# Substitutions in a minibinder against toxin YafO

A tryptophan in a loop is the most distinctive residue of this site on YafO, a toxin from Pasteurellaceae. The site also offers a leucine, a phenylalanine and a tyrosine, along with lysines and other polar side chains. The binder is a helical protein of 63 residues.

Target sequence: MIYVSVNDDLINFPSIDKIAQGVAVVLETNAEIYPNFLGHYSGLDNHPLAKQYKLSKLHIALSEAELNSSSWRKPKGQSRTSNNFVVFLRHWLCPDYVRILDIIHPDAHERIDSLIPELIEKAEAQFFNLGKSQLEQLNNYKSP

Starting binder: MTEKEIKLLKEYLAVIEMRTRLNEDLANSDKLSDAHKKEYVDQFKVVVKEETDEYFKRMKKLQ

Predicted structure:
Amino acid sequence: MIYVSVNDDLINFPSIDKIAQGVAVVLETNAEIYPNFLGHYSGLDNHPLAKQYKLSKLHIALSEAELNSSSWRKPKGQSRTSNNFVVFLRHWLCPDYVRILDIIHPDAHERIDSLIPELIEKAEAQFFNLGKSQLEQLNNYKSP
Amino acid sequence: MTEKEIKLLKEYLAVIEMRTRLNEDLANSDKLSDAHKKEYVDQFKVVVKEETDEYFKRMKKLQ
């Protein structure tokens, strides 16, 4: 079972509950099942610090225009691409707990590298400093 | 060792060093009871072993 919480500044992001539930679905199914608004899953392995923390991304469609775009209308979820990222990682001690650190839009490919240090500081301050009992008390989303 | 093997080793060691620091920080926290300390030590050993097994799996593929 994958448990997904979101960073404090994302609580009011539109449809954040559906996004977090979607992340849980992708992770629980080992990227076999994608909701229609999520796509390409990869690690951020080009940045050494992001690789060390195993920071990962899912592409996300945030508008009807993006959902209908040629880059998004693909039979496999892994083939769907956009310039918006859901950025997340697993807890270093309790890997069934996952944190969405940010939803980067627009221009996520161009912006991600400069944002990585800030995202990691948030992960350390809001997530990595928690033990299992505190992780259980978070507002966790699960697959439907 | 090849350059790819050295890079993989350095990445593994950086992860282990980071997780060791995080474990020490958590162990020194006033938030843990004595009953929870053993649970966290056991879980830390599991997480380190999983990372180490993945490192050896990846290293074997480079041979």
């Amino acid at each position: 079972m994958i448990y997904v919480s979101v960073n404090d500044d994302l609580i009011n992001f539109p449809s954040i509950d559906k996004i977090a539930q979607g992340v849980a679905v992708v992770l629980e199914t080992n990227a076999e099942i994608y909701p229609n608004f999520l796509g390409h899953y990869s690690g951020l392995d080009n940045h050494p610090l992001a690789k060390q923390y195993k920071l990962s991304k899912l592409h996300i469609a945030l508008s009807e225009a993006e959902l209908n775009s040629s880059s998004w209308r693909k039979p496999k979820g892994q083939s769907r691409t956009s310039n918006n990222f859901v950025v997340f990682l697993r807890h270093w001690l309790c890997p069934d707990y996952v944190r969405i650190l940010d939803i980067i839009h627009p221009d996520a490919h161009e912006r991600i590298d400069s944002l990585i240090p800030e995202l990691i500081e948030k992960a350390e301050a809001q997530f990595f400093n928690l033990g299992k009992s505190q992780l259980e008390q978070l507002n966790n989303y699960k697959s439907p | 060792m090849t350059e790819k093997e050295i890079k993989l080793l350095k990445e593994y060691l950086a992860v282990i060093e980071m997780r060791t620091r995080l474990n020490e920080d958590l162990a020194n926290s006033d938030k843990l009871s004595d009953a929870h300390k053993k649970e966290y030590v056991d879980q830390f050993k599991v997480v380190v072993k999983e990372e180490t097994d993945e490192y050896f799996k990846r290293m074997k593929k480079l041979q």

Every structure and outcome here is a model's prediction, plausible but untested by experiment.

At the start, binder helix 1 runs past target Lys51 and Gln52 toward Trp92 and Phe128, while helix 2 meets target Trp92 and Leu93. Each mutant is made from, and compared with, the working design, meaning the best design so far. All substitutions are in the binder.

## R19H+N23S

Q: What happens when Arg19 and Asn23, both in helix 1, become histidine and serine?

A: Predicted binding is greatly reduced, and the starting binder remains the working design. Both original residues rest against target Trp92, with Arg19 also near the like charge of target Lys54. The mutant cannot be placed reliably on the target. Shorter side chains may cover the tryptophan too poorly, but neither substitution can be blamed alone.

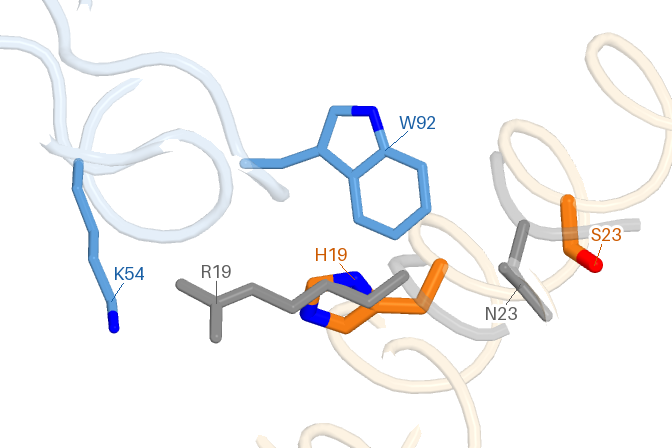
R19H+N23S beside target Lys54 and Trp92, with old side chains in gray, new ones in orange and target residues in blue. Only one of the repeated predictions is pictured each time, with dashes for its possible hydrogen bonds; a bond that most other predictions lack is treated as absent in the text.

## F44R

Q: How does the binder fare with arginine in place of Phe44 in helix 2?

A: The substitution is expected to reduce affinity sharply and is dropped. Phe44 lies against target Trp92, whereas the mutant has no dependable binding position. A likely reason is that a charged group is costly to bury where a nonpolar ring used to fit.

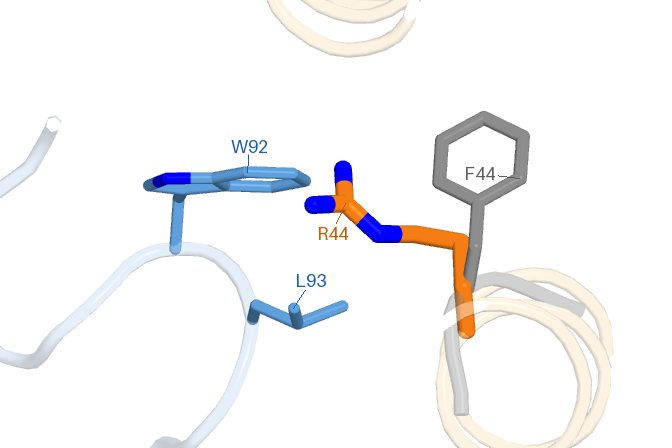
F44R near target Trp92 and Leu93, with the mutant laid onto the earlier design's pose.

## R19F+L22H

Q: What follows from putting phenylalanine at position 19 and histidine at position 22 of helix 1?

A: The pair is expected to enhance affinity greatly, and this mutant becomes the working design. Phe19 keeps the contact with target Trp92 without holding a positive charge near target Lys54. His22 touches target Trp92 and Phe128, as leucine does, and also reaches Tyr53 and Glu124. Elsewhere, binder Ala14 settles against target Gln52, binder Glu17 hydrogen-bonds to that glutamine, and binder Met18 meets target Phe128. Relief of charge repulsion is a plausible cause, though this mutant does not separate the two substitutions.

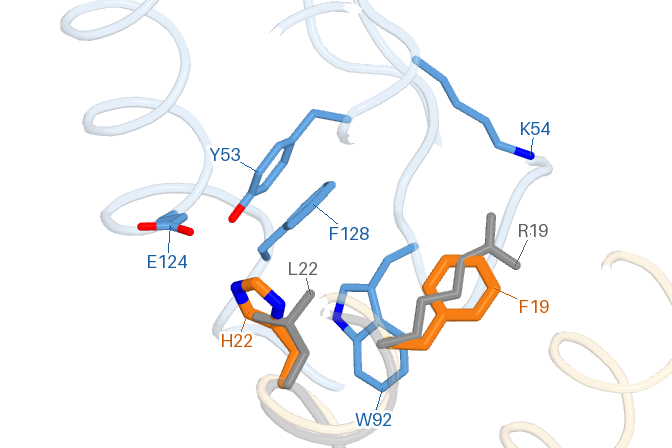
R19F+L22H among target Tyr53, Lys54, Trp92, Glu124 and Phe128.

## F19M

Q: How does methionine compare with phenylalanine at position 19?

A: Predicted binding is improved, and Met19 is carried forward. Both side chains lean on target Trp92, so the contacts alone do not explain the gain. Flexible methionine may fit the indole ring more comfortably while remaining nonpolar.

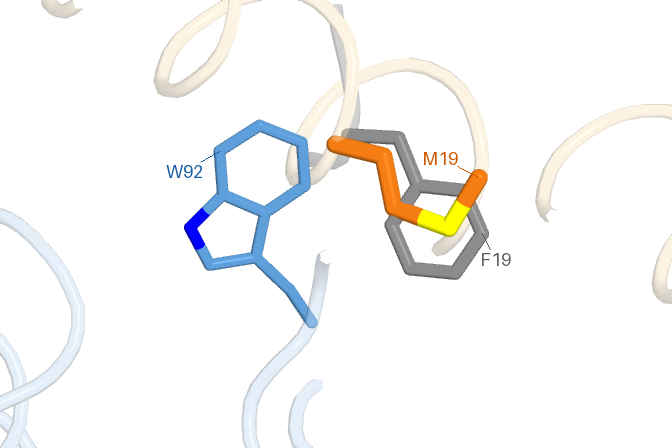
F19M next to target Trp92.

## V15H+M18Y

Q: What if Val15 and Met18, a turn apart in helix 1, become histidine and tyrosine?

A: This is expected to hurt badly, and the working design stands. Val15 touches target Gln52 and Lys54, and Met18 nestles among target Gln52, Tyr53, Trp92 and Phe128. With the replacements, no convincing complex emerges. One or both rings may be too bulky or too polar for this stretch of the interface.

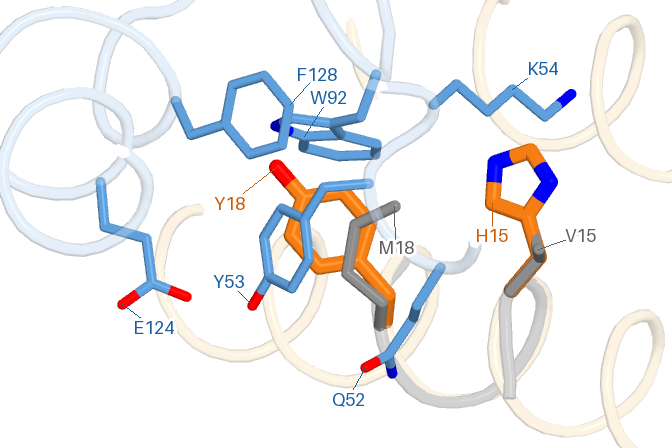
V15H+M18Y laid onto the earlier design's pose, with target Gln52, Tyr53, Lys54, Trp92, Glu124 and Phe128.

## E11D+L26G

Q: What is the effect of aspartate for Glu11 and glycine for Leu26, both in helix 1?

A: Predicted binding is reduced, so neither is kept. Asp11 preserves the salt bridge to target Lys51, but Gly26 loses leucine's contact with target Trp92. Binder Tyr40 lets go of target Gly131 and Lys132 and meets Trp92, while binder His22 gains a hydrogen bond to target Glu124. Glycine is the likelier cause, since it removes nonpolar surface and tends to loosen helices, but it is not tested alone.

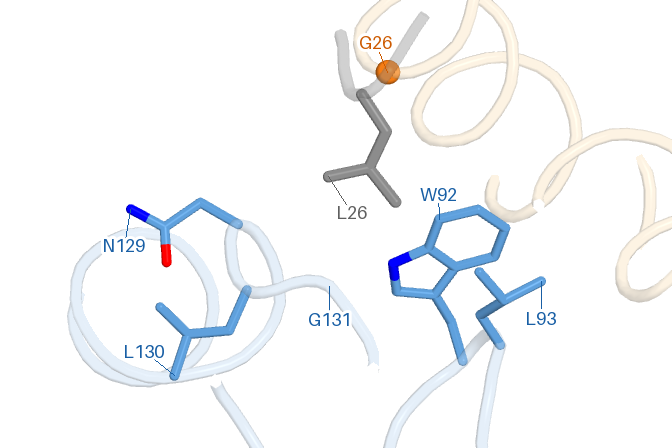
L26G with target Trp92, Leu93, Asn129, Leu130 and Gly131.

## Y40D+V41A

Q: In helix 2, Tyr40 becomes aspartate and Val41 becomes alanine. What is the result?

A: The pair is expected to help, and both join the working design. Like tyrosine, Asp40 touches target Leu93 and Gly131 and hydrogen-bonds to the backbone of Lys132. Tyrosine's hydrogen bonds to target Ser133 disappear, but binder His36 now contacts and bonds to that serine, and binder Leu26 reaches target Leu130. Position 41 has no lasting target contact in either form. A shorter residue at 40 may let its neighbors approach the target, although a contribution from alanine cannot be excluded.

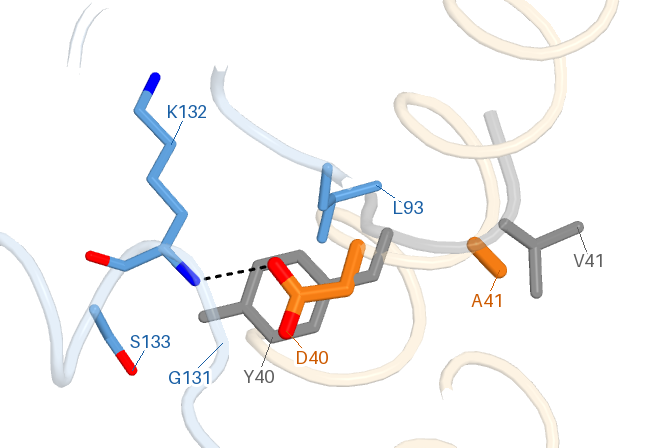
Y40D+V41A with target Leu93, Gly131, Lys132 and Ser133.

## K31R

Q: Does it matter whether position 31, in the binder's loop, is lysine or arginine?

A: Predicted binding is essentially unchanged, and Lys31 stays. Either residue only grazes target Gln134, which fits a peripheral role. Binder Lys7 is no longer close to the like charge of target Lys51, to no evident benefit.

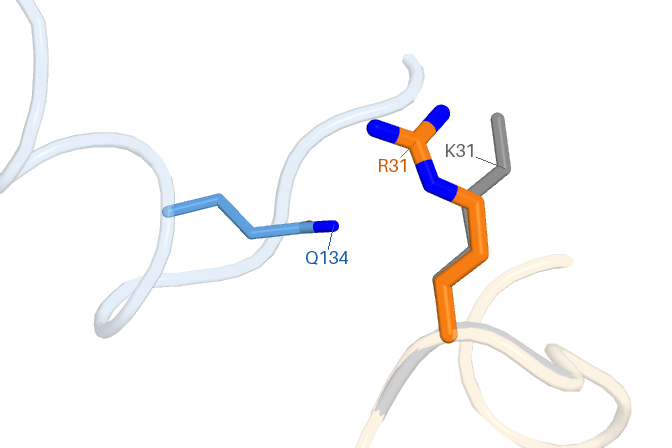
K31R near target Gln134.

## H22L

Q: What happens when His22 in helix 1 returns to leucine?

A: Affinity is expected to stay about level, and His22 is retained. Leucine keeps the contacts with target Trp92 and Phe128 but not Glu124. Binder Val15 also parts from target Lys54, and binder Glu17 and Met18 from target Gln52. This tolerance suggests that the gain from R19F+L22H owes more to position 19, although the surrounding sequence now differs.

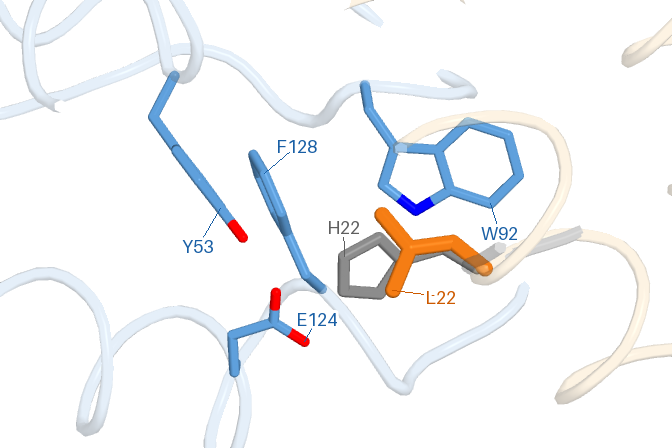
H22L among target Tyr53, Trp92, Glu124 and Phe128.

## H36D+K57R

Q: How does the design respond to aspartate at 36 and arginine at 57, toward opposite ends of helix 2?

A: The pair is expected neither to help nor to hurt appreciably, and is set aside. Asp36 hydrogen-bonds to target Ser133 as histidine does, though without the close packing, so the polar contact may be enough. Neither lysine nor arginine at 57 engages the target consistently.

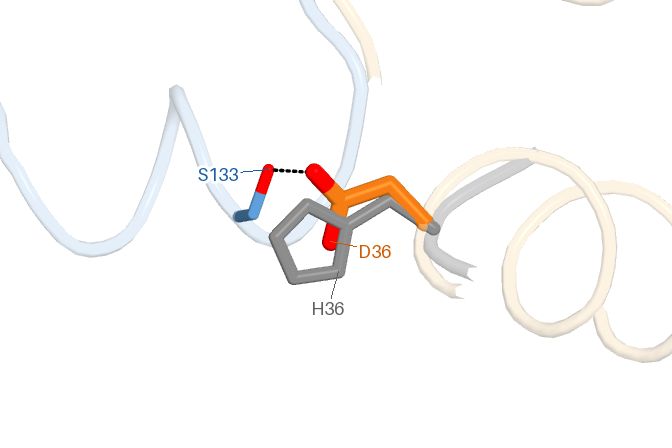
H36D beside target Ser133.

## E39D

Q: What comes of shortening Glu39 in helix 2 to aspartate?

A: Predicted binding is about the same, and Glu39 remains. Glutamate forms a salt bridge with target Lys132, while aspartate has no stable partner on the target. The bridge may be worth little because water competes for such charges.

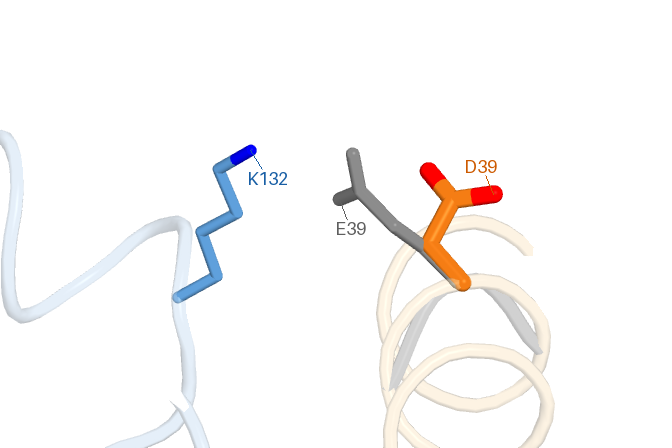
E39D beside target Lys132.

## M18V+L32Q

Q: What if Met18 in helix 1 becomes valine and Leu32 in the loop becomes glutamine?

A: No real change in affinity is expected, and the working design stays as it is. Val18 still meets target Gln52, Tyr53 and Phe128 but falls short of Trp92. Gln32 keeps leucine's contact with target Gln134 and adds a hydrogen bond. Each substitution may be harmless, or a loss and a gain may cancel.

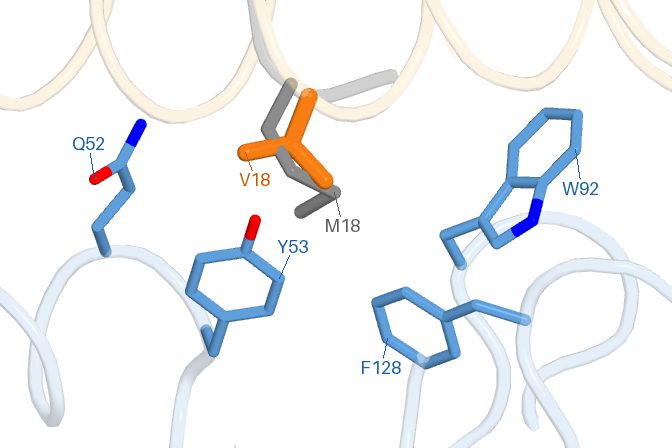
M18V among target Gln52, Tyr53, Trp92 and Phe128.

## E11R

Q: What does arginine do in place of Glu11 in helix 1?

A: It is expected to reduce affinity severely and is not adopted. Glu11 lies along target Lys51 and forms a salt bridge with it. The mutant docks differently, with Arg11 pairing with target Glu32, touching target Thr29 and hydrogen-bonding to its backbone. Turning attraction to Lys51 into repulsion probably disfavors the original arrangement, and the new contacts do not appear to compensate.

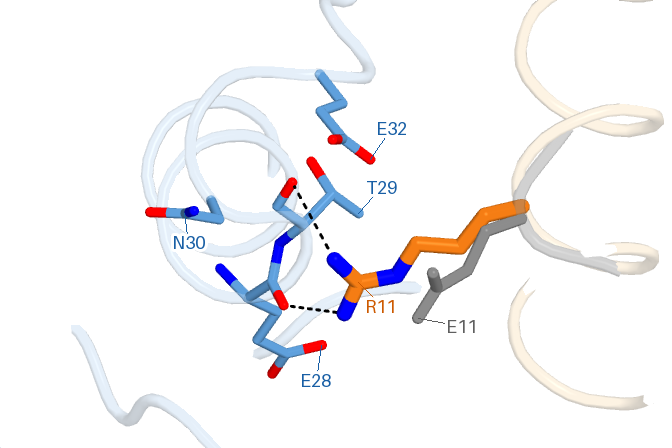
E11R with target Glu28, Thr29, Asn30 and Glu32, the old binder laid onto the new pose.

## E17K

Q: What does lysine do in place of Glu17, farther along the same helix?

A: Predicted binding is practically unchanged, and Glu17 is kept. Lysine gives up the hydrogen bond to target Gln52 and finds no steady substitute. Binder Val15 loses touch with target Lys54, as does binder Met18 with target Gln52. Unlike Glu11, this glutamate has no salt bridge to the target, which may be why it tolerates charge reversal.

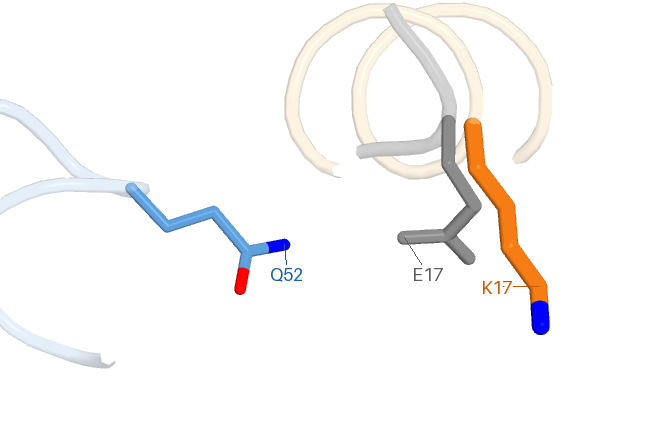
E17K near target Gln52.

## A14W+V47Y

Q: How does the binder fare with tryptophan at 14 in helix 1 and tyrosine at 47 in helix 2?

A: Predicted binding is much reduced, and both are discarded. Ala14 sits against target Gln52, close enough for a backbone hydrogen bond, and Val47 rests on target Leu93. The mutant's placement is too uncertain to assign contacts. Either large ring could hold the helices away from a surface that small residues fit well.

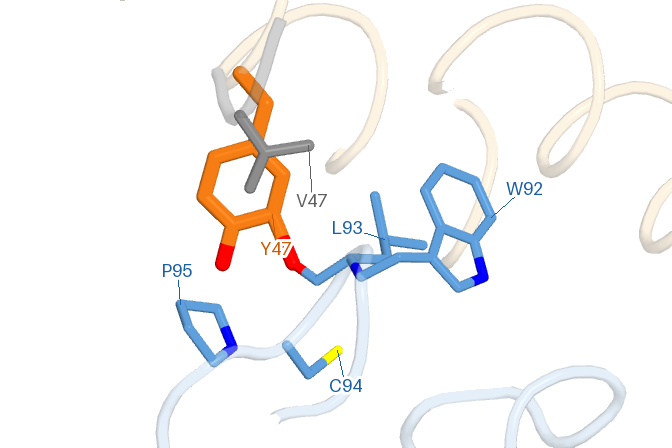
V47Y with target Trp92, Leu93, Cys94 and Pro95.

## H36Q

Q: How does glutamine compare with histidine at position 36 in helix 2?

A: The exchange is expected to be roughly neutral, so His36 stays. Both residues touch target Ser133 and hydrogen-bond to it. Together with the aspartate mutant, this suggests that several polar side chains can serve here.

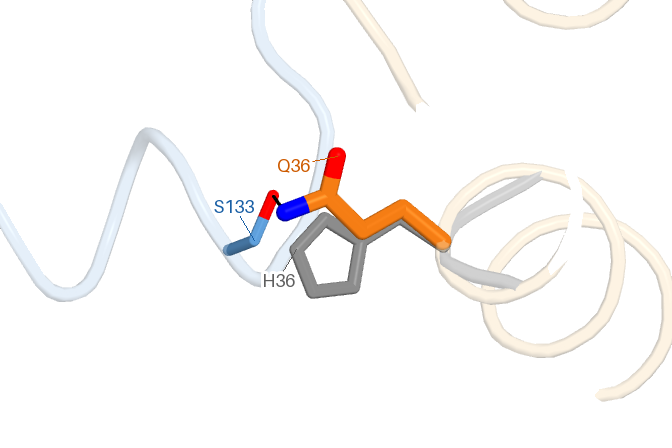
H36Q next to target Ser133.

## F44M+E51D

Q: What follows when Phe44 becomes methionine and Glu51 becomes aspartate in helix 2?

A: The pair is expected to hurt greatly and is not carried forward. In the working design, Phe44 meets target Trp92 and Glu51 forms a salt bridge with target Lys54. The mutant yields no trustworthy arrangement. A need for the aromatic ring would fit both this result and F44R, but the shorter reach of Asp51 could also be responsible.

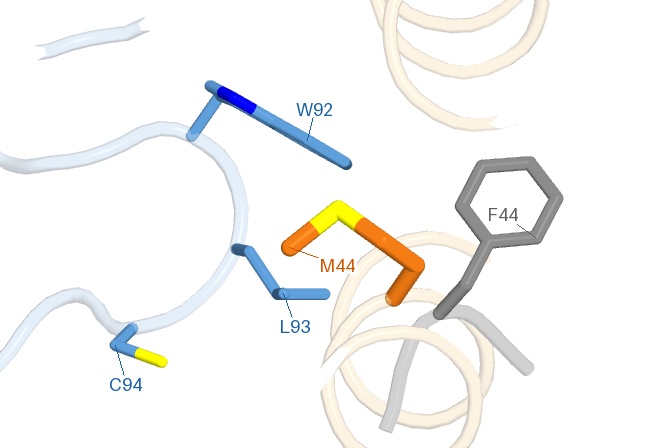
F44M near target Trp92, Leu93 and Cys94, with the mutant laid onto the earlier design's pose.

## R19M+L22H+Y40D+V41A

The best design overall is the working design reached with Y40D+V41A, which also carries Met19 and His22. Its predicted binding is greatly improved over the start, and its interface is modelled with confidence.

Final binder: MTEKEIKLLKEYLAVIEMMTRHNEDLANSDKLSDAHKKEDADQFKVVVKEETDEYFKRMKKLQ

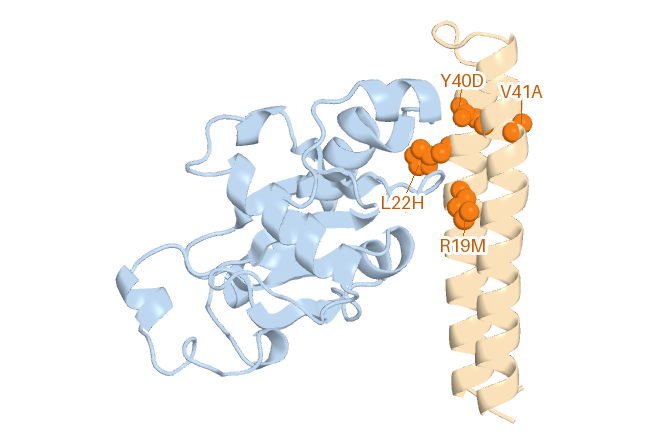
The whole final complex, with the target in pale blue, the binder in pale orange and side chains that differ from the start as orange spheres.

## What YafO wants from a binder

The predictions favor a largely nonpolar surface around target Trp92, Leu93 and Phe128, supplied by binder Met18, Met19, Leu26, Phe44 and Val47. At binder position 19, methionine is preferred to phenylalanine, and both appear preferable to arginine. Position 22 accepts histidine or leucine.

Around this core, they favor an acidic residue at binder position 11 facing target Lys51, and the best design keeps Glu51 opposite target Lys54. Asp40, tested only together with Ala41, suits the target segment around Gly131 and Lys132. Binder position 36 accepts several hydrogen-bonding partners for target Ser133, while positions 17, 31 and 39 tolerate the substitutions tried.

The clearest things to avoid are arginine at binder positions 11 and 44. With less certainty about the individual cause, the paired substitutions also argue against large rings at 14, 15, 18 and 47, glycine at 26, and the combinations R19H+N23S and F44M+E51D.